The site on this bacterial RNA-binding protein offered few large side chains to grip. Much of it consisted of glycine, alanine and exposed backbone, beside a hydrophobic leucine and phenylalanine and a scattering of polar groups. A nanobody had to fit against the small residues while giving the polar ones suitable partners.

Target sequence: MSTTTRNVTLSKQPVELYKILKFEGLCSSGGAAKAAVDGGLVKVNGVVETQKRKQINAGDTVTFANETLLLKLLE

Starting nanobody: QVQLVESGGGLVQAGGSLRLSCAASGSTLPPEFSGWYRQAPGKQRDFLAVIFSSGRTYYADSVKGRFTISRDNAKNTAYLQMNSLKVEDTAVYYCAAYISNDDDALYWGQGTQVTVSS

This is the structural model for those sequences.
Amino acid sequence: MSTTTRNVTLSKQPVELYKILKFEGLCSSGGAAKAAVDGGLVKVNGVVETQKRKQINAGDTVTFANETLLLKLLE
Amino acid sequence: QVQLVESGGGLVQAGGSLRLSCAASGSTLPPEFSGWYRQAPGKQRDFLAVIFSSGRTYYADSVKGRFTISRDNAKNTAYLQMNSLKVEDTAVYYCAAYISNDDDALYWGQGTQVTVSS
């Protein structure tokens, strides 16, 4: 399975890590997103992140499974 | 109460194989995702593999190509097939699962010891 990368536009920053997973459809619920972060399934800027409420800004990357999100700010 | 029980651990020679099982009880729903982790003495718990209800899998680089995660929804059981085992794979292996009707917590098994001898 190849790794995929896509752009995600933030309407505001910062945004909590678990919310990004939920809003982008990578997890079915906020609970699933928090559990995924707690379980070490998520990387921020290439490093495993376990803080489910980690503050994420434009310029950050979020990787879950084989999918990487490049966060961009909405104009 | 949801309980996860690992089995299949033990002593194996380097180059050998083991299959671990993780049976979930106390829930009528299959896990949204199930994963395997390990922890060697004095080290952090390491992620190994995860399988989602969709069937998608993801592996840590250290085990990719040697370990295979699978699940049997009828038995509510996840499996980890471990091939080409190395002494460095010696650890306590834990399964974890997220079940969608629960709060935001992962459920963890108690662990099963895997020892790889040279």

Structures and outcomes alike were computed predictions, not measurements. Numbering is sequential along each chain, with no antibody scheme, and residues belong to the binder unless marked as the target's. Each round modified the baseline, the best design up to that point.

## Round 1

Phe52Pro, Tyr58Ile and Tyr98Asp removed aromatic rings from the binding loops CDR2 and CDR3. Phe52 had rested on target Phe64, Tyr58 on target Ala65 and Asn66, and Tyr98 on target Gly31, Ala32 and Ala35. Together the replacements made for a worse predicted binder. The variant could not be placed reliably, so lost aromatic packing was only a possible cause.

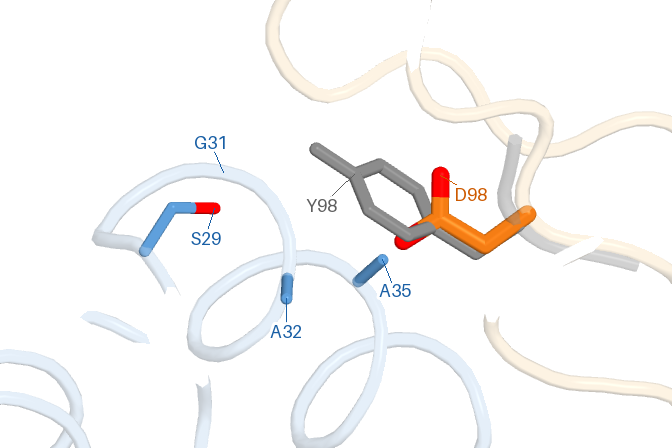
Tyr98Asp overlaid on the earlier pose near target Gly31, Ala32 and Ala35, with the old side chain gray, the new one orange and target residues blue. Here and below, any dashes link polar atoms that lie close in one sampled model; the description keeps to bonds found in a majority of the models.

## Round 2

Tyr58Asn replaced the CDR2 ring lying against target Ala65 and Asn66. The complex showed greatly improved predicted binding, and the variant became the baseline. Asn58 hydrogen-bonded to the backbone of target Ala65, Glu32 gained a hydrogen bond to target Ser29, and Phe33 and Phe47 reached target Phe64 and Asn66, respectively. A compact amide probably suited the exposed loop backbone better than a bulky ring.

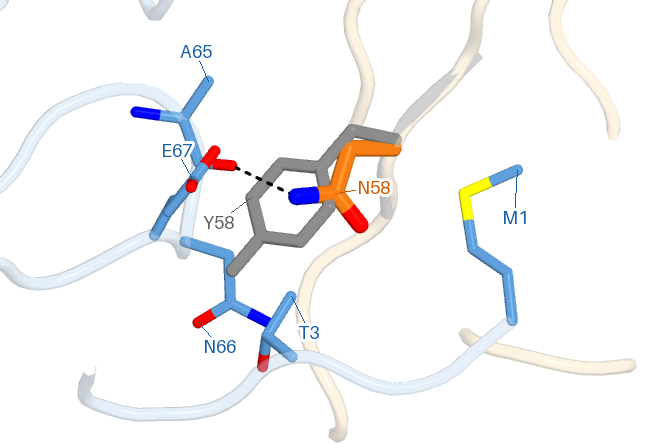
Tyr58Asn near target Ala65, Asn66 and Glu67, with the old binder overlaid on the new pose.

## Round 3

Ser100Asp, Asp102Pro and Asp103Ser altered CDR3 residues that had no persistent target contact. The binder was predicted to bind more tightly, and all three were carried forward. The new residues also stayed off the target, but Asp104 now packed against target Gly31 and Lys34. The set may have favored a useful loop shape.

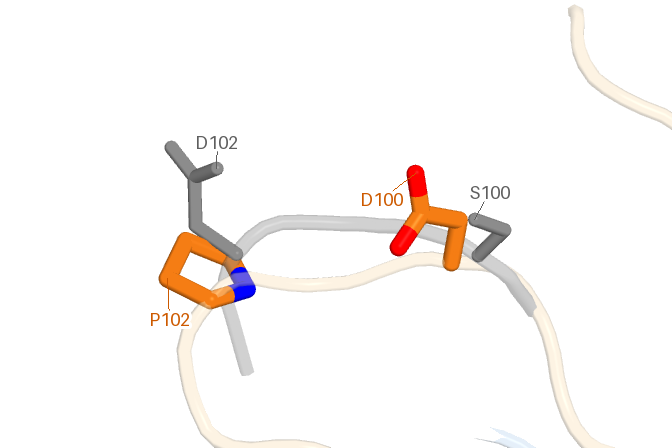
Ser100Asp and Asp102Pro, with no target residue near enough to draw.

## Round 4

Ser53Gly, Asn58Tyr and Ala105Glu were combined. Ser53 had lacked a stable partner, Asn58 had bonded to the backbone of target Ala65, and Ala105 had grazed target Ala35. The variant was expected to stick far less well than the baseline. The binder shifted, Tyr58 lay against target Ala65 without the hydrogen bond, and Phe33 left target Phe64. Neither Gly53 nor Glu105 engaged the target. The returning ring was a plausible contributor.

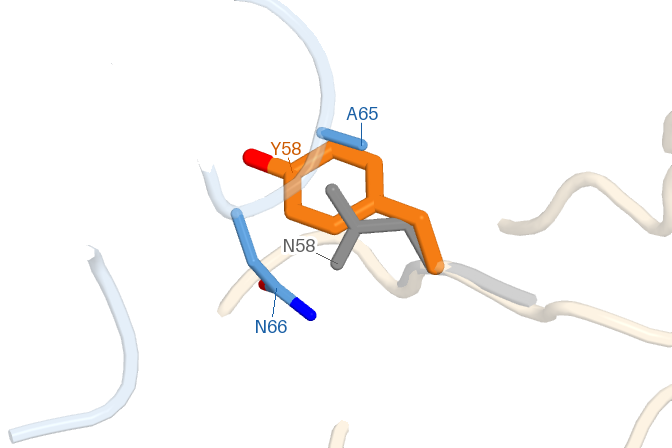
Asn58Tyr near target Ala65 and Asn66, with the old binder overlaid on the new pose.

## Round 5

Asp104Arg reversed the charge of a CDR3 residue resting on target Gly31 and Lys34. Predicted affinity worsened. Arg104 made no lasting contact, and Leu106 lost its packing against target Ala35. Repulsion from the target's lysine was a likely cause.

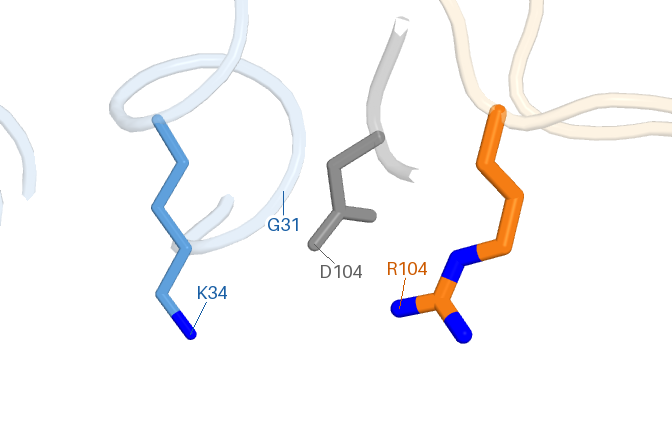
Asp104Arg beside target Gly31 and Lys34.

## Round 6

Tyr98Val shortened the CDR3 side chain covering Gly31, Ala32 and Ala35 of the target helix. It made for a worse predicted binder. Val98 reached only the alanines. Glu32 and Phe33 gained helix contacts, but Asp104 lost its packing with target Lys34, as did Leu106 with target Ala35. A broad ring probably covered these small residues more fully.

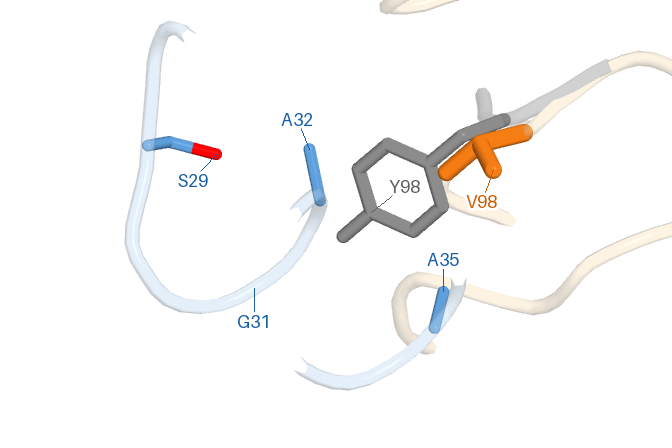
Tyr98Val beside target Gly31, Ala32 and Ala35.

## Round 7

Ala105Gly removed the methyl group of a CDR3 residue that only brushed target Ala35. The modelled complex showed severely impaired binding. Gly105 had no stable contact, and Phe33 parted from target Phe64. Local contacts did not explain so large an effect, though glycine may have loosened the loop.

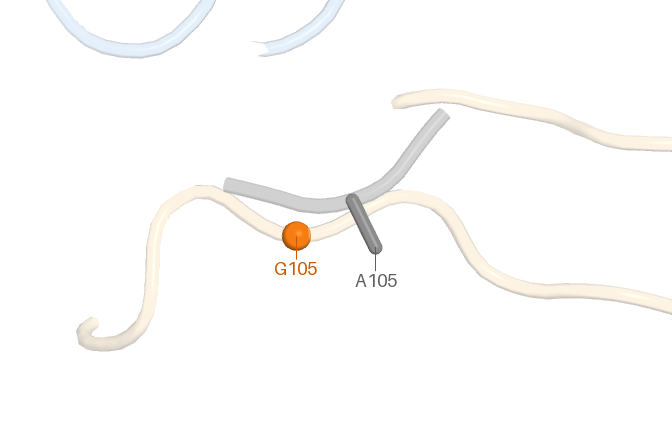
Ala105Gly, with no target residue near enough to draw.

## Round 8

Glu32Lys replaced the CDR1 carboxylate hydrogen-bonded to target Ser28 and Ser29. The binder was predicted to bind far less tightly. Lys32 held neither serine, and Asp104 no longer packed against target Lys34. The serines probably needed a hydrogen-bond acceptor, which a lysine side chain cannot supply.

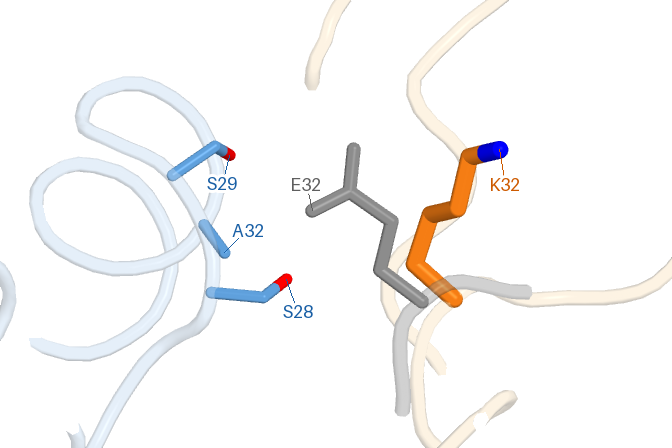
Glu32Lys beside target Ser28, Ser29 and Ala32.

## Round 9

Asn58Gly, Pro102Ser and Ala105Asp changed, respectively, the amide bonded to target Ala65, a proline clear of the target, and an alanine skimming target Ala35. The variant was expected to stick much worse than the baseline. Gly58 only grazed target Asn66, and Ser102 and Asp105 found no partners. Tyr59 and Asp61 lost hydrogen bonds to target Asn66, and Asp104 left target Gly31. Changes in either loop could have been responsible.

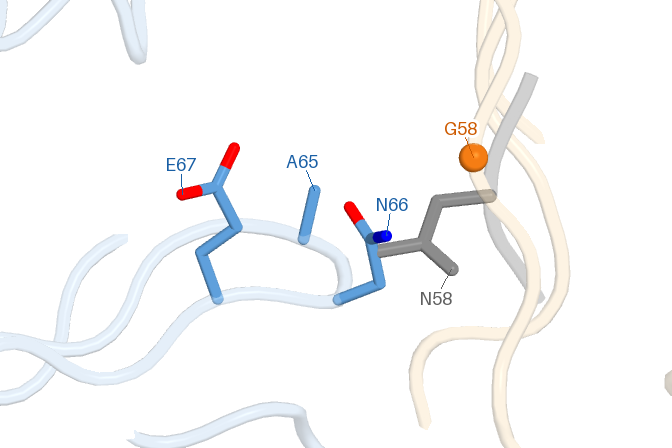
Asn58Gly beside target Ala65, Asn66 and Glu67.

## Round 10

Asn58Tyr, now alone, replaced the amide bonded to the backbone of target Ala65. Computed affinity fell sharply. Tyr58 lay on target Ala65 and Asn66 in a shifted pose. Tyr37 regained its original hydrogen bond to the backbone of target Gly39, but Glu32 lost target Ser29, and Phe33 traded target Ala32 and Phe64 for target Ala35 and Ala36. Position 58 thus seemed to govern how the whole binder sat.

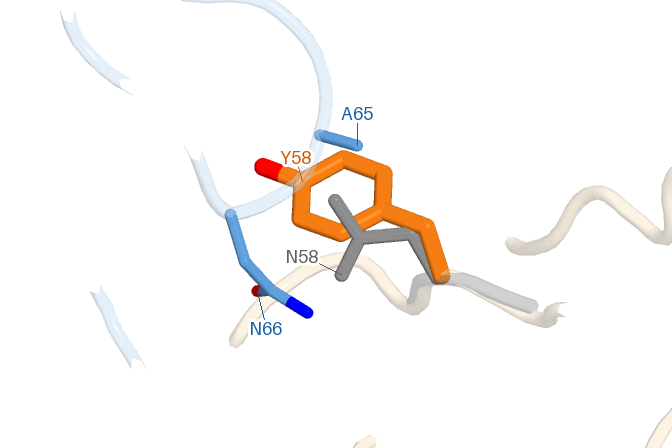
Asn58Tyr beside target Ala65 and Asn66, with the old binder superimposed on the new pose.

## Round 11

Leu29Lys and Ser34Thr altered CDR1 residues without regular target contact, while Ala105Ile enlarged the residue brushing target Ala35. They made for a better predicted binder and entered the baseline. Lys29 and Thr34 remained unengaged, and Ile105 still only brushed that alanine. The contacts did not explain the gain, and no single replacement could be credited.

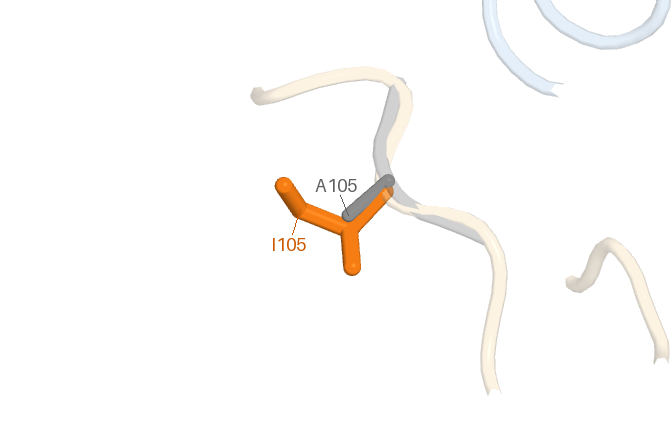
Ala105Ile, with no target residue near enough to draw.

## Round 12

Leu106Gln put a polar amide where a CDR3 leucine had nestled against target Ala35, Gly39 and Leu41. Predicted binding was greatly impaired, and no dependable pose emerged. Glutamine was probably a poor match for this nonpolar patch.

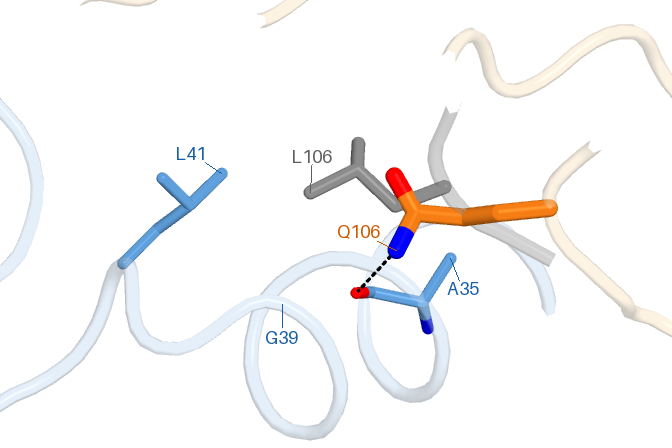
Leu106Gln beside target Ala35, Gly39 and Leu41.

## Round 13

Asn58Tyr was combined with Asn101Asp and Asp104Gly. Asn58 had bonded to target Ala65, Asn101 had been unengaged, and Asp104 had rested on target Gly31 and Lys34. The binder was predicted to bind less tightly. Tyr58 packed against target Ala65, and the pose moved much as in round 10. Asp101 grazed target Gly31, while Gly104 skimmed target Gly31, Lys34 and Ala35. The recurring shift suggested that tyrosine contributed.

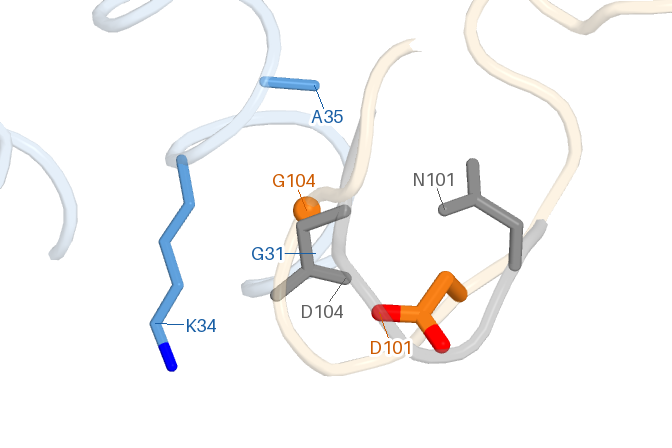
Asp104Gly and Asn101Asp beside target Gly31, Lys34 and Ala35.

## Round 14

Arg56Phe, Tyr98Arg and Ile105Leu came together. Arg56 in CDR2 had hydrogen-bonded to the backbone of target Gly25, Tyr98 had covered the target helix, and Ile105 had lightly touched target Ala35. The variant was expected to stick far worse than the baseline. Its placement was uncertain, leaving the removed hydrogen-bond donor and tyrosine ring as tentative explanations.

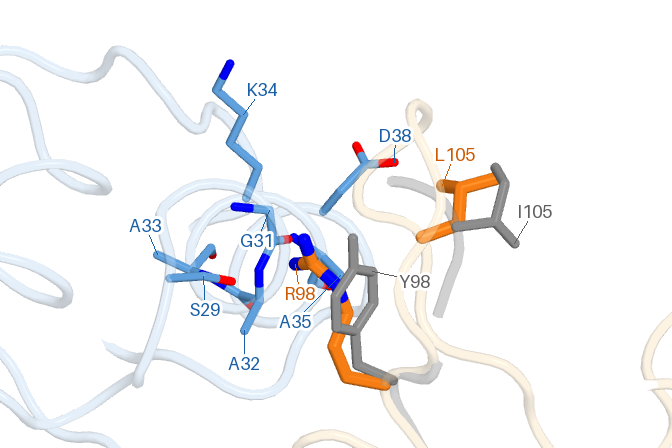
Tyr98Arg and Ile105Leu overlaid on the earlier pose near target Gly31, Ala32, Lys34 and Ala35.

## Round 15

Tyr59Leu, Tyr98Ser and Asp104Thr changed a CDR2 residue whose backbone bonded to target Asn66, along with CDR3 side chains lying on the target helix. Predicted affinity dropped steeply. Leu59 kept the backbone bond, but Ser98 merely brushed target Ala32 and Ala35, Thr104 retained only target Gly31, and Glu32 lost target Ser28. Despite new helix contacts from Glu32 and Phe33, thinner coverage by CDR3 was a likely cause.

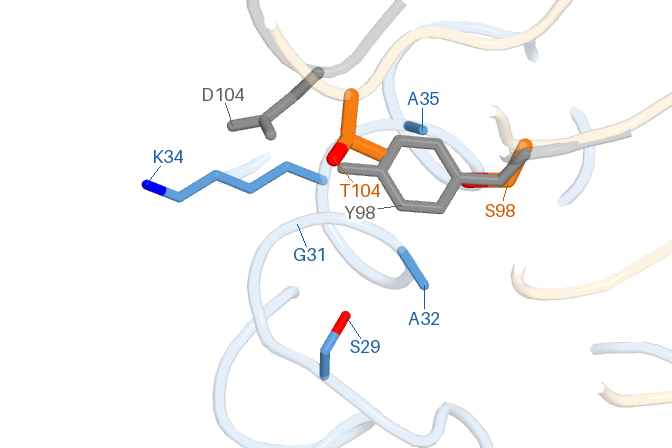
Tyr98Ser and Asp104Thr beside target Gly31, Ala32, Lys34 and Ala35.

## Round 16

Phe33Asp, Tyr59Arg and Asp104Leu spanned all three loops. Phe33 had contacted target Ala32, Leu41 and Phe64, Tyr59 target Asn66, and Asp104 target Gly31 and Lys34. The set made for a much worse predicted binder, with no reliable pose. Burying a carboxylate in the hydrophobic patch may have been costly, although that replacement was not isolated.

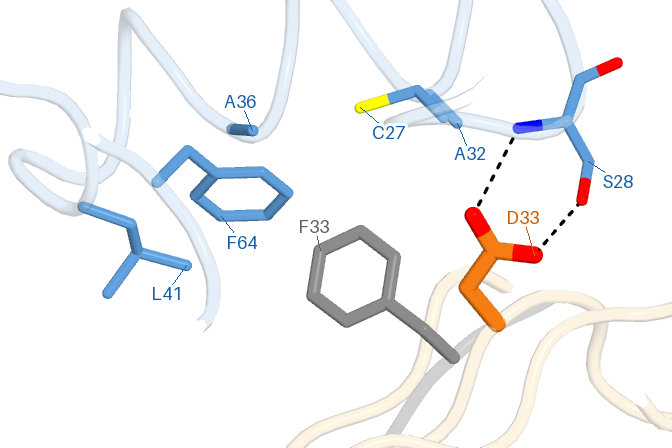
Phe33Asp beside target Ala32, Ala36, Leu41 and Phe64.

## Round 17

Phe33Leu, Tyr98His and Asp104Val replaced the ring on the target's hydrophobic patch, the ring on its helix and the acid beside its Lys34. Computed binding was severely impaired, and the new contacts could not be assigned with confidence. Reduced packing surface and lost charge were both possible reasons.

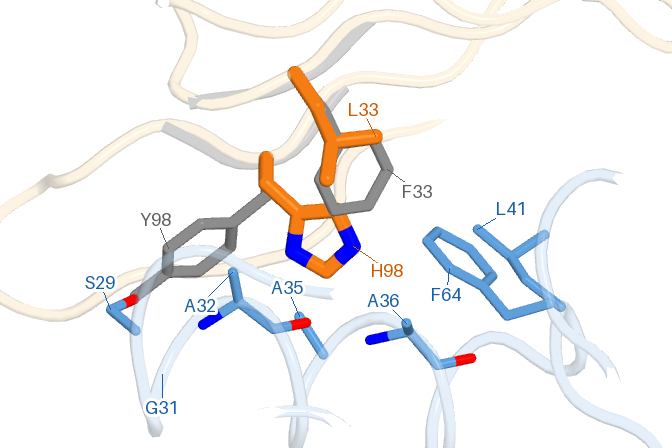
Tyr98His and Phe33Leu overlaid on the earlier pose near target Ala32, Ala35, Leu41 and Phe64.

## Round 18

Glu32Gln, Arg56Ile and Leu106Ile were combined. Glu32 had bonded to target Ser28 and Ser29 and Arg56 to target Gly25, while Leu106 had covered target Ala35, Gly39 and Leu41. The binder was predicted to bind much less tightly. Gln32 kept the serine bonds, Ile56 lost contact, and Ile106 exchanged target Gly39 for target Ala36. Phe33 and Asp104 also lost some helix packing. The missing backbone bond, altered branching or neutralized charges could each have mattered.

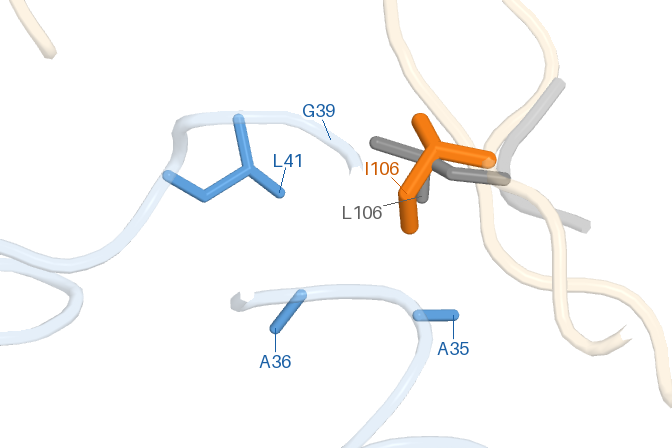
Leu106Ile beside target Ala35, Ala36, Gly39 and Leu41.

## Round 19

Asp104Glu lengthened the acid resting on target Gly31 and Lys34. The variant was expected to stick about as well as the baseline, which was retained. Glu104 still touched the glycine and formed a salt bridge with the lysine. The cost of ordering a longer side chain may have offset that pairing.

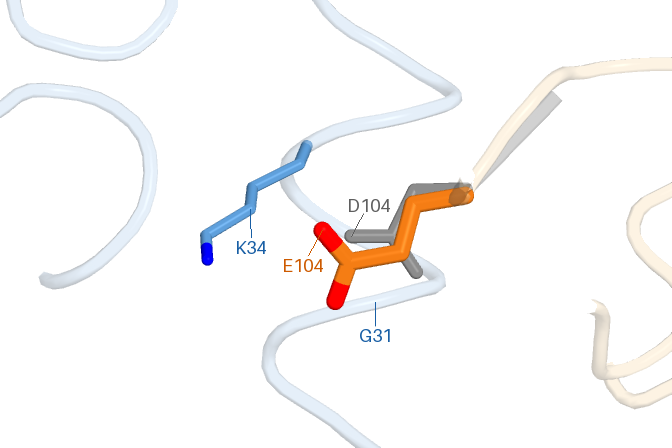
Asp104Glu beside target Gly31 and Lys34.

## Final design and target preferences

The best design came from round 11 and was predicted to bind far better than the starting nanobody. It carried Leu29Lys, Ser34Thr, Tyr58Asn, Ser100Asp, Asp102Pro, Asp103Ser and Ala105Ile.

Final sequence: QVQLVESGGGLVQAGGSLRLSCAASGSTKPPEFTGWYRQAPGKQRDFLAVIFSSGRTNYADSVKGRFTISRDNAKNTAYLQMNSLKVEDTAVYYCAAYIDNPSDILYWGQGTQVTVSS

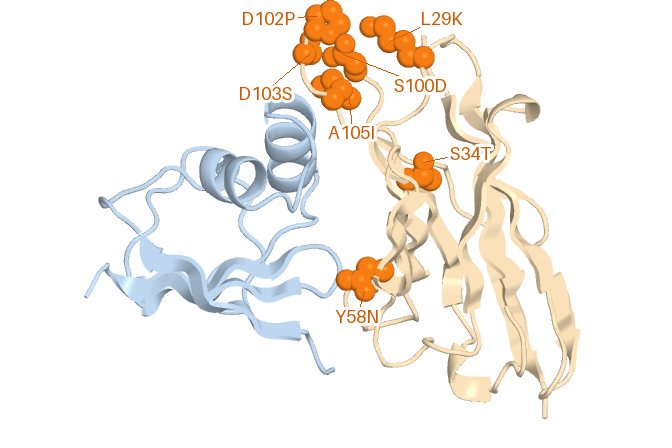
The final complex, with the target pale blue, the binder pale orange and side chains that differ from the start as orange spheres.

The predictions favored a hydrophobic center, with Tyr98 spread over the small residues of the target helix and Leu106 against target Ala35, Gly39 and Leu41. Phe33, changed only in combinations, bridged target Ala32, Leu41 and Phe64. Tyr37, Phe47, Val50, Phe52 and Trp108 completed the packing.

Around that center, they favored matched polar groups: a compact amide at 58 for the backbone of target Ala65, an acceptor such as glutamate at 32 for target Ser28 and Ser29, and either acid at 104 beside target Lys34. Arg56, Asp61 and the backbone of Tyr59 supplied further hydrogen bonds. Grouped replacements at loop positions with little target contact also improved predicted binding.

Tested singly, the disfavored choices were tyrosine at 58, positive charge at 32 or 104, the smaller valine at 98, glycine at 105 and polar glutamine at 106.